Q: The target is the HTH-type transcriptional regulator ImmR from Bacillota: MYKRIRDLREDRDLTQKNMGEILNCSQRIYSNYECGDVDIPTQILIKLAEFHNTSVDYLLDLTDDKRPYSRKRNSST

The starting antibody Fv, numbered sequentially along its heavy (HC) and light (LC) chains, is: VH: QVQLVQSGAEVKKPGASVKVSCKAFGYTFTSFNIHWVRQAPGQGLEWVGWIRPYDGKTNYAQKFQGRVTMTRDTSISTAYMELSRLRSDDTAVYYCARRNDDDPALAIWGQGTMVTVSS VL: DIQMTQSPSSVSASVGDRVTIACRASESILFLFNWYQQRPGKAPQLLIYAASSLQSGVPSRFSGSGSGTDFTLTINSLQPEDFATYYCQQSYRNPWTFGGGTKLEIK

Predicted starting complex, target first:
């Protein structure tokens, strides 16, 4: 269901098992998030946006702009 | 059993193009990206990019954008890297490589293809 | 791009010594970090993946540690066949980048 989340993972040459390791959840749980079988927890969406350096809106297909929004007092510069 | 076998050494003039092949053995070719890494004589390793064989999607390092083209032929399990408008600083050994099964780490390497660019 | 800074650039050591090589990433890369060994005239070979996991067939005298930005390769009880150049590498995001290398010379 979440094709864009899958595409971002594949663009990094990562498996769903690798995402589970990064997010500290099982591969099965991550697979359920990515395919849309289970609603994605807000904390997981935040971690995914941070990991992929993008916005939650982009992850959820609400914008075509892949770039992250400016964050409050962001020190990433 | 799992291995990548590359085409032979090439000598080219500046301004020419070169196309290096990388044939995969012992695994499902479409299941793993093929990465290309080069090494100039006496220098370190430099990532060029990857190709995803099942759909042909590519990702190139910015330095090579516009000069490199990666393709594949899934019927013969072979990836290709073509570098155009060659210059002397493109002289290097070009490797193809694949990740290991579990992690994004380059566990399987081709033997390398020496490309020499000289006038 | 993520810069990988390796130190030292070369080291001389004796058989039986412990050698430590450091690598620093310019931003956090979690554990998506690898070590490679390259012997003269050969393709690189994977030693350590995921910062600390030993690749199959690699002797147990090799170990890796670290996460985030600071990583270390340790070779215990150095052997003559360990004469090679060692590269660190991040696979956190494109483009994948390597350190400048550390040449290990056996006295």
């Amino acid at each position: 269901m979440y094709k864009r989340i899958r595409d971002l993972r594949e663009d990094r040459d990562l498996t769903q098992k690798n995402m589970g390791e990064i997010l500290n959840c099982s591969q099965r749980i991550y697979s359920n998030y990515e395919c849309g079988d289970v609603d994605i927890p807000t904390q997981i969406l935040i971690k995914l946006a941070e990991f992929h350096n993008t916005s939650v809106d982009y992850l959820l297909d609400l914008t075509d702009d892949k770039r992250p929004y400016s964050r409050k007092r962001n020190s990433s510069t | 059993q799992v291995q990548l076998v590359q085409s032979g050494a090439e000598v080219k003039k500046p301004g020419a193009s070169v196309k290096v092949s990388c044939k995969a053995f012992g695994y499902t070719f479409t299941s793993f990206n093929i990465h290309w890494v080069r090494q100039a004589p006496g220098q370190g390793l430099e990532w060029v990019g990857w190709i995803r064989p099942y759909d042909g999607k590519t990702n190139y390092a910015q330095k090579f954008q516009g000069r490199v083209t990666m393709t594949r032929d899934t019927s013969i399990s072979t990836a290709y890297m073509e570098l155009s408008r060659l210059r002397s600083d493109d002289t290097a050994v070009y490797y193809c490589a694949r990740r290991n099964d579990d992690d994004p780490a380059l566990a399987i390497w081709g033997q390398g293809t020496m490309v020499t660019v000289s006038s | 791009d993520i810069q990988m800074t390796q130190s030292p650039s070369s080291v001389s050591a004796s058989v039986g010594d412990r050698v430590t090589i450091a690598c620093r990433a310019s931003e956090s890369i979690l554990f998506l970090f690898n070590w490679y060994q390259q012997r003269p005239g050969k393709a690189p070979q994977l030693l350590i993946y995921a910062a600390s996991s030993l690749q199959s067939g690699v002797p147990s005298r090799f170990s890796g540690s670290g996460s985030g930005t600071d990583f270390t390769l340790t070779i215990n009880s150095l052997q003559p066949e360990d004469f090679a150049t060692y590269y660190c590498q991040q696979s956190y995001r494109n483009p994948w980048t390597f350190g400048g290398g550390t040449k290990l010379e056996i006295k």

A: All structures and binding effects here are computed predictions, untested by experiment.

Q: What does HC Tyr54→Ser/Pro104→Thr do?

A: Predicted binding is weaker. Ser54 loses tyrosine's hydrogen bond to target Glu10. Thr104 still rests against target Leu14, but HC Arg99 loses its hold on target Asp13. Either substitution could be responsible, and neither is kept.

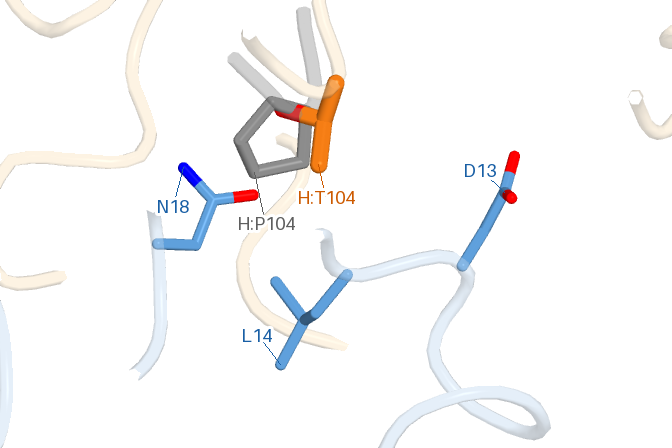
HC Pro104→Thr, with the old side chain gray, the new one orange, and target Asp13, Leu14 and Asn18 blue. Here and below, any dashes link polar atoms that lie close in one sampled model; some don't hold up in repeat predictions, and the text doesn't count them.

Q: And HC Tyr54→Arg/Arg99→His?

A: This design is expected to be a much weaker binder and is dropped. In the parent sequence, Tyr54 hydrogen-bonds to target Glu10, and Arg99 to target Asn18 and the Asp13 backbone. A shorter, mostly neutral histidine may suit this acidic patch poorly, but the modeled complex is too uncertain to show new contacts.

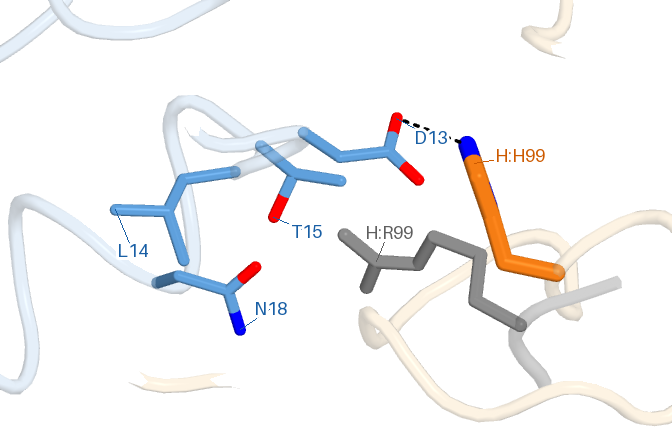
HC Arg99→His beside target Asp13, Leu14, Thr15 and Asn18.

Q: What about HC Asp101→Glu/Pro104→Ser?

A: The pair is predicted to strengthen binding and enters the parent sequence. Glu101 grazes target Thr15, where aspartate had no stable contact. Ser104 trades proline's packing against target Leu14 for light contact with Asp13, Leu14 and Asn18. LC Leu30 shifts from target Phe51 to Ile22, and LC Leu32 gains target Leu14, so the interface may settle into a better fit.

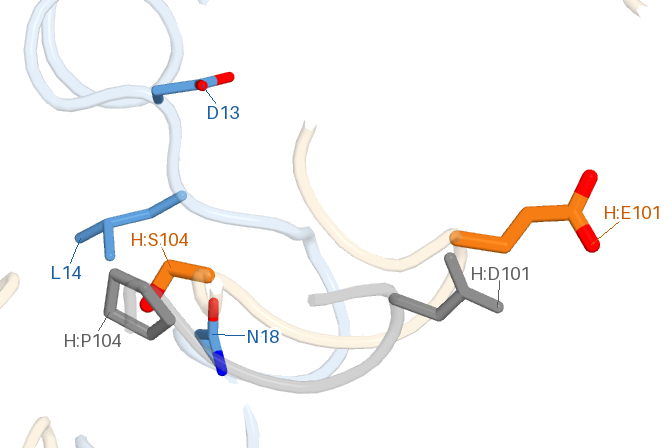
HC Asp101→Glu/Pro104→Ser with target Asp13, Leu14 and Asn18.

Q: How does HC Trp50→Tyr/LC Phe31→Gln fare?

A: It is expected to hurt badly, so the parent sequence stands. Tyr50 replaces tryptophan's packing against target Asp11 with a hydrogen bond to its backbone. Phe31 lies against target Glu21 and Ile22, whereas Gln31 only brushes Glu21. The new bond probably cannot repay the lost aromatic packing.

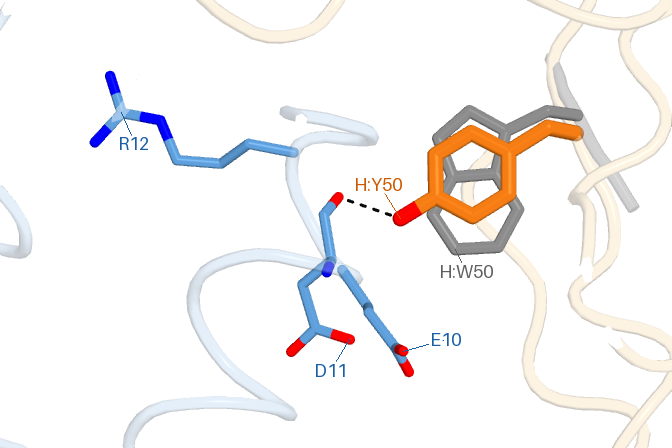
HC Trp50→Tyr near target Glu10, Asp11 and Arg12.

Q: What happens with LC Leu32→Gln/Tyr92→Phe?

A: Predicted binding is far weaker, and the pair is discarded. Leu32 normally sits against target Leu14 and Asn18, while Tyr92 meets target Phe51 and makes a backbone hydrogen bond with Arg12. No reliable placement emerges for this design, so blaming the polar glutamine or the missing hydroxyl would be conjecture.

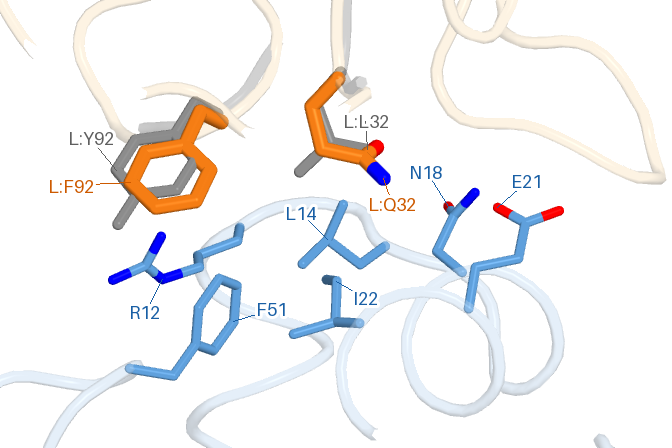
LC Leu32→Gln/Tyr92→Phe with target Arg12, Leu14, Asn18 and Phe51.

Q: And HC Ser104→His/LC Leu32→Phe?

A: This is predicted to be strongly deleterious and is not kept. Both original residues touch target Leu14 and Asn18. Two rings might crowd that shared space, though the model gives no dependable arrangement to confirm it.

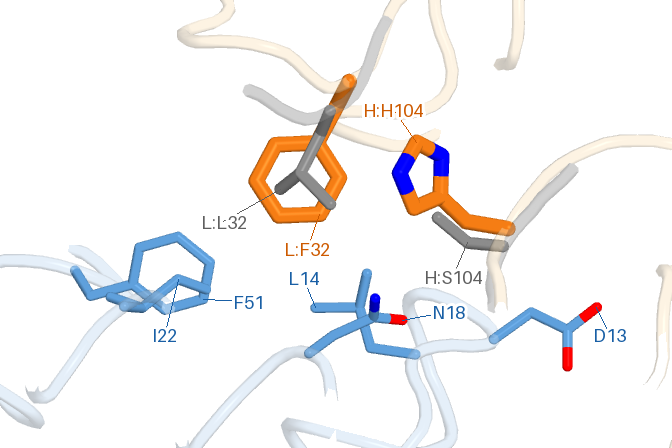
HC Ser104→His/LC Leu32→Phe around target Leu14, Asn18 and Ile22.

Q: What comes of HC Asn100→Leu/LC Trp96→Tyr?

A: It is expected to help, and both substitutions carry forward. Trp96 leans on target Asp13, whereas Tyr96, which offers a hydroxyl, hydrogen-bonds to the target's Arg12 backbone. HC Asp102 also gains packing against target Lys17, and LC Leu30 against target Phe51. Neither residue at HC 100 holds a target contact, so any contribution there is presumably indirect.

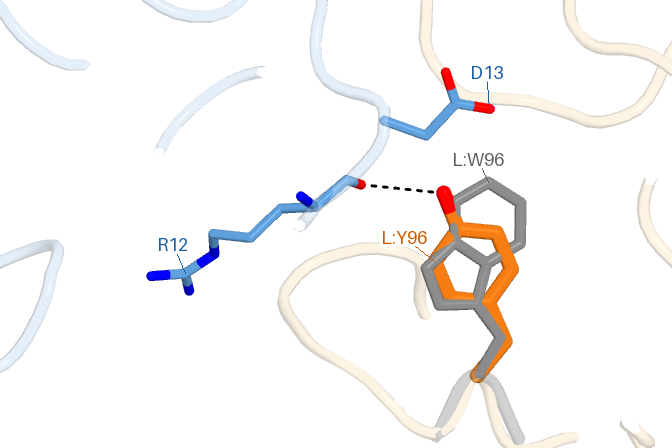
LC Trp96→Tyr beside target Arg12 and Asp13.

Q: How about HC Asn59→Tyr/Ser104→Ile?

A: The pair is predicted to weaken binding greatly and is rejected. Tyr59 loses asparagine's faint contact with target Asp11. Ile104 keeps the backbone hydrogen bond that serine now makes with target Asn18 and presses against Asp13 and Leu14. However, LC Leu32 loses target Leu14, and HC Arg52 its salt bridge to target Glu10, suggesting that added bulk displaces other contacts.

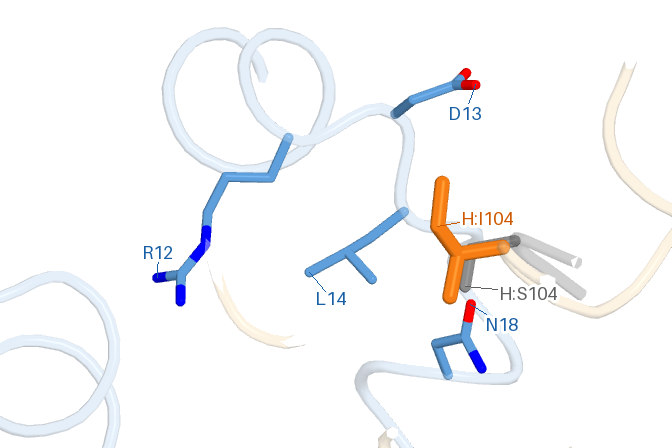
HC Ser104→Ile among target Arg12, Asp13, Leu14 and Asn18.

Q: What is the effect of HC Asn33→Lys/Asp103→Asn?

A: Predicted binding is much weaker, leaving the parent sequence in place. Lys33 retains packing against target Asp13, adding a salt bridge to it and a hydrogen bond to the Glu10 backbone. Asn103 removes a negative charge near target Glu21 but loses a hydrogen bond to Asn18. These mostly favorable-looking changes do not explain so large a decline.

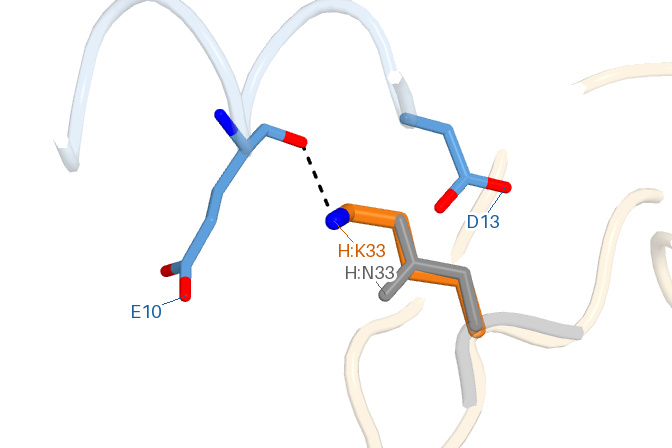
HC Asn33→Lys near target Glu10 and Asp13.

Q: And HC Tyr54→Ser/Glu101→Asp?

A: This is predicted to be neutral and is not adopted. In the current parent sequence, Tyr54 has no lasting target contact, and serine makes none either. Both acids at HC 101 merely skim target Thr15.

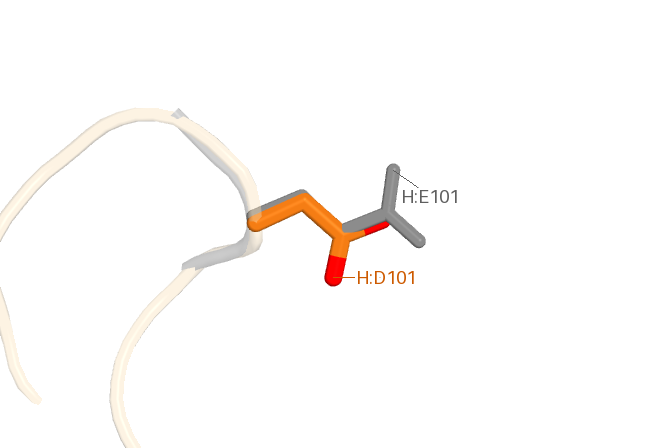
HC Glu101→Asp, with no target residue close enough to be drawn.

Q: What does HC Ser104→Pro/Ala105→Gly do?

A: It is expected to hurt considerably and is set aside. Pro104 packs against target Leu14 but loses the backbone hydrogen bond to Asn18, plausibly because proline has no amide hydrogen. HC Arg99 also loses target Thr15. Neither residue at HC 105 engages the target, though glycine could loosen the loop.

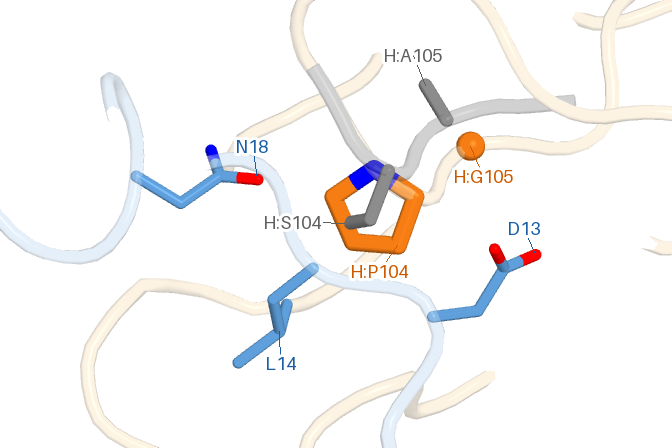
HC Ser104→Pro/Ala105→Gly with target Asp13, Leu14 and Asn18.

Q: What about HC Ser104→Pro/LC Asn94→Arg?

A: The design is expected to be a far weaker binder and is dropped. Arg94 preserves the hydrogen bond to the target's Asp11 backbone and adds a salt bridge to that residue. Yet HC Pro104 and Asp103 lack the parent sequence's hydrogen bonds to target Asn18, and HC Asp102 switches from target Thr15 to Asn18. That rearrangement may outweigh the gain.

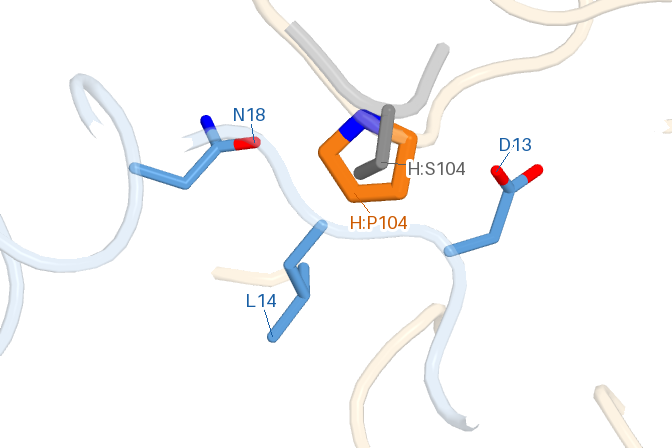
HC Ser104→Pro beside target Asp13, Leu14 and Asn18.

Q: How does HC Asn33→Asp/Glu101→Asp fare?

A: It is predicted to be highly deleterious and is not retained. Asp33 still touches target Asp13 but now brings like charges together. Asp101 only grazes target Thr15, as glutamate does, and belongs to the earlier neutral pair, so repulsion is the likelier cause.

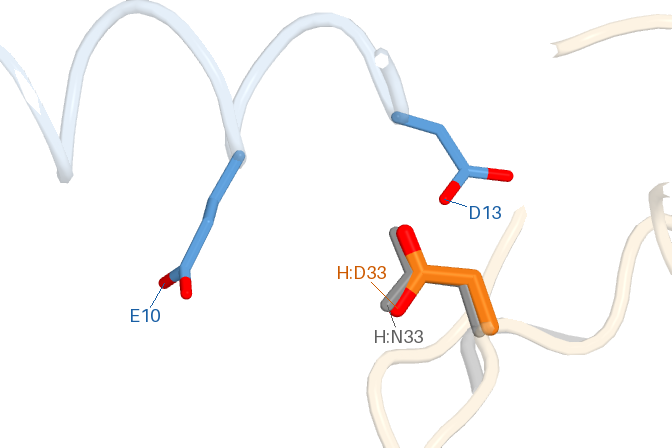
HC Asn33→Asp near target Glu10 and Asp13.

Q: And HC Ser104→His/LC Tyr92→Ser?

A: Predicted binding is much weaker, so neither stays. Their backbone hydrogen bonds to target Asn18 and Arg12 survive, and His104 rests on target Leu14. Ser92, however, loses the ring's packing against target Phe51, and HC Asp102 loses its bond to target Thr15. Lost aromatic contact and a disturbed loop may both contribute.

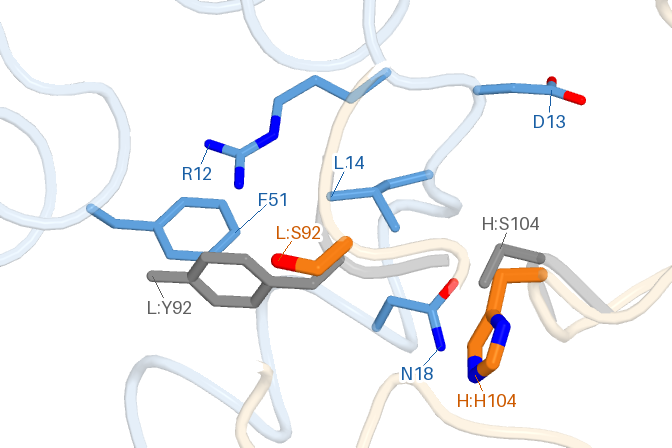
HC Ser104→His/LC Tyr92→Ser with target Arg12, Leu14, Asn18 and Phe51.

Q: What happens with HC Asn33→Leu/LC Arg93→Asn?

A: The pair is predicted to be beneficial and joins the parent sequence. Leu33 packs against target Asp13 as asparagine does, and Asn93, like arginine, just brushes target Arg12. HC Trp50 gains a hydrogen bond to the target's Asp11 backbone, while HC His35 loses packing against target Asp13. These small shifts do not clearly explain the gain.

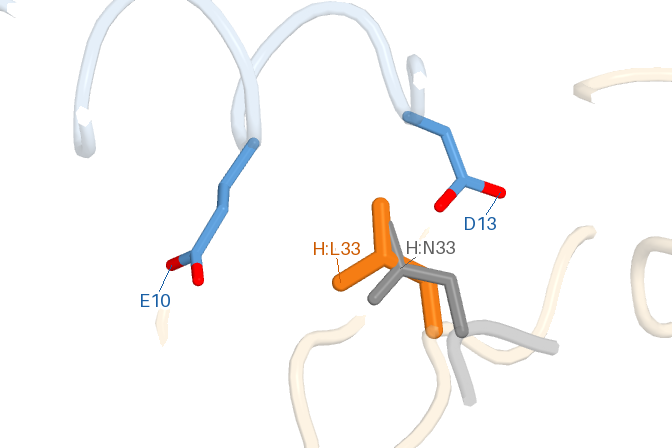
HC Asn33→Leu near target Glu10 and Asp13.

Q: Which design is best overall?

A: It combines HC Asn33→Leu/Asn100→Leu/Asp101→Glu/Pro104→Ser with LC Arg93→Asn/Trp96→Tyr. Predicted binding is far stronger than at the start, and the interface is modeled with confidence. Its sequence is: VH: QVQLVQSGAEVKKPGASVKVSCKAFGYTFTSFLIHWVRQAPGQGLEWVGWIRPYDGKTNYAQKFQGRVTMTRDTSISTAYMELSRLRSDDTAVYYCARRLEDDSALAIWGQGTMVTVSS VL: DIQMTQSPSSVSASVGDRVTIACRASESILFLFNWYQQRPGKAPQLLIYAASSLQSGVPSRFSGSGSGTDFTLTINSLQPEDFATYYCQQSYNNPYTFGGGTKLEIK

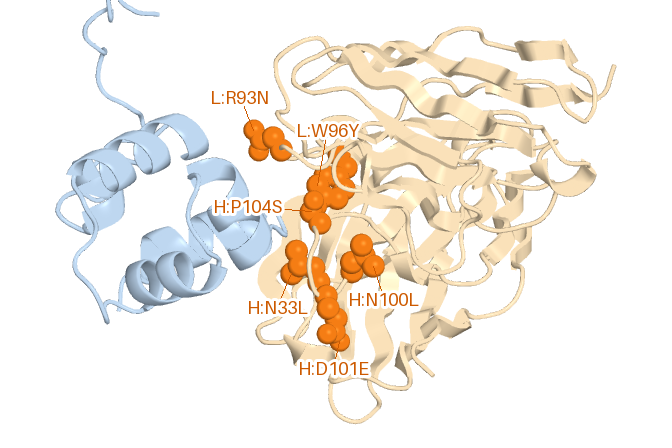
The final complex, with the target pale blue, the binder pale orange and the substituted side chains as orange spheres.

Q: What does this target want from a binder?

A: The predictions favor positive and hydrogen-bonding partners for its acidic Glu10, Asp11 and Asp13, supplied by HC Arg52, Lys57, Arg99 and His35, with HC Trp50 and Leu33 packing alongside. LC Tyr92, Asn94 and Tyr96 add hydrogen bonds at target Asp11 and Arg12.

Target Leu14, Ile22 and Phe51 suit nonpolar or aromatic side chains, here LC Leu30, Phe31, Leu32 and Tyr92. Target Asn18 is best served by hydrogen bonds from HC Asp103 and the backbone of a small HC Ser104.

The predictions disfavor an acid at HC 33, proline or bulky residues at HC 104, and losing the rings at LC 31 or 92. An added salt bridge is no guarantee of improvement. Because every design pairs substitutions, these preferences at single positions remain inferences.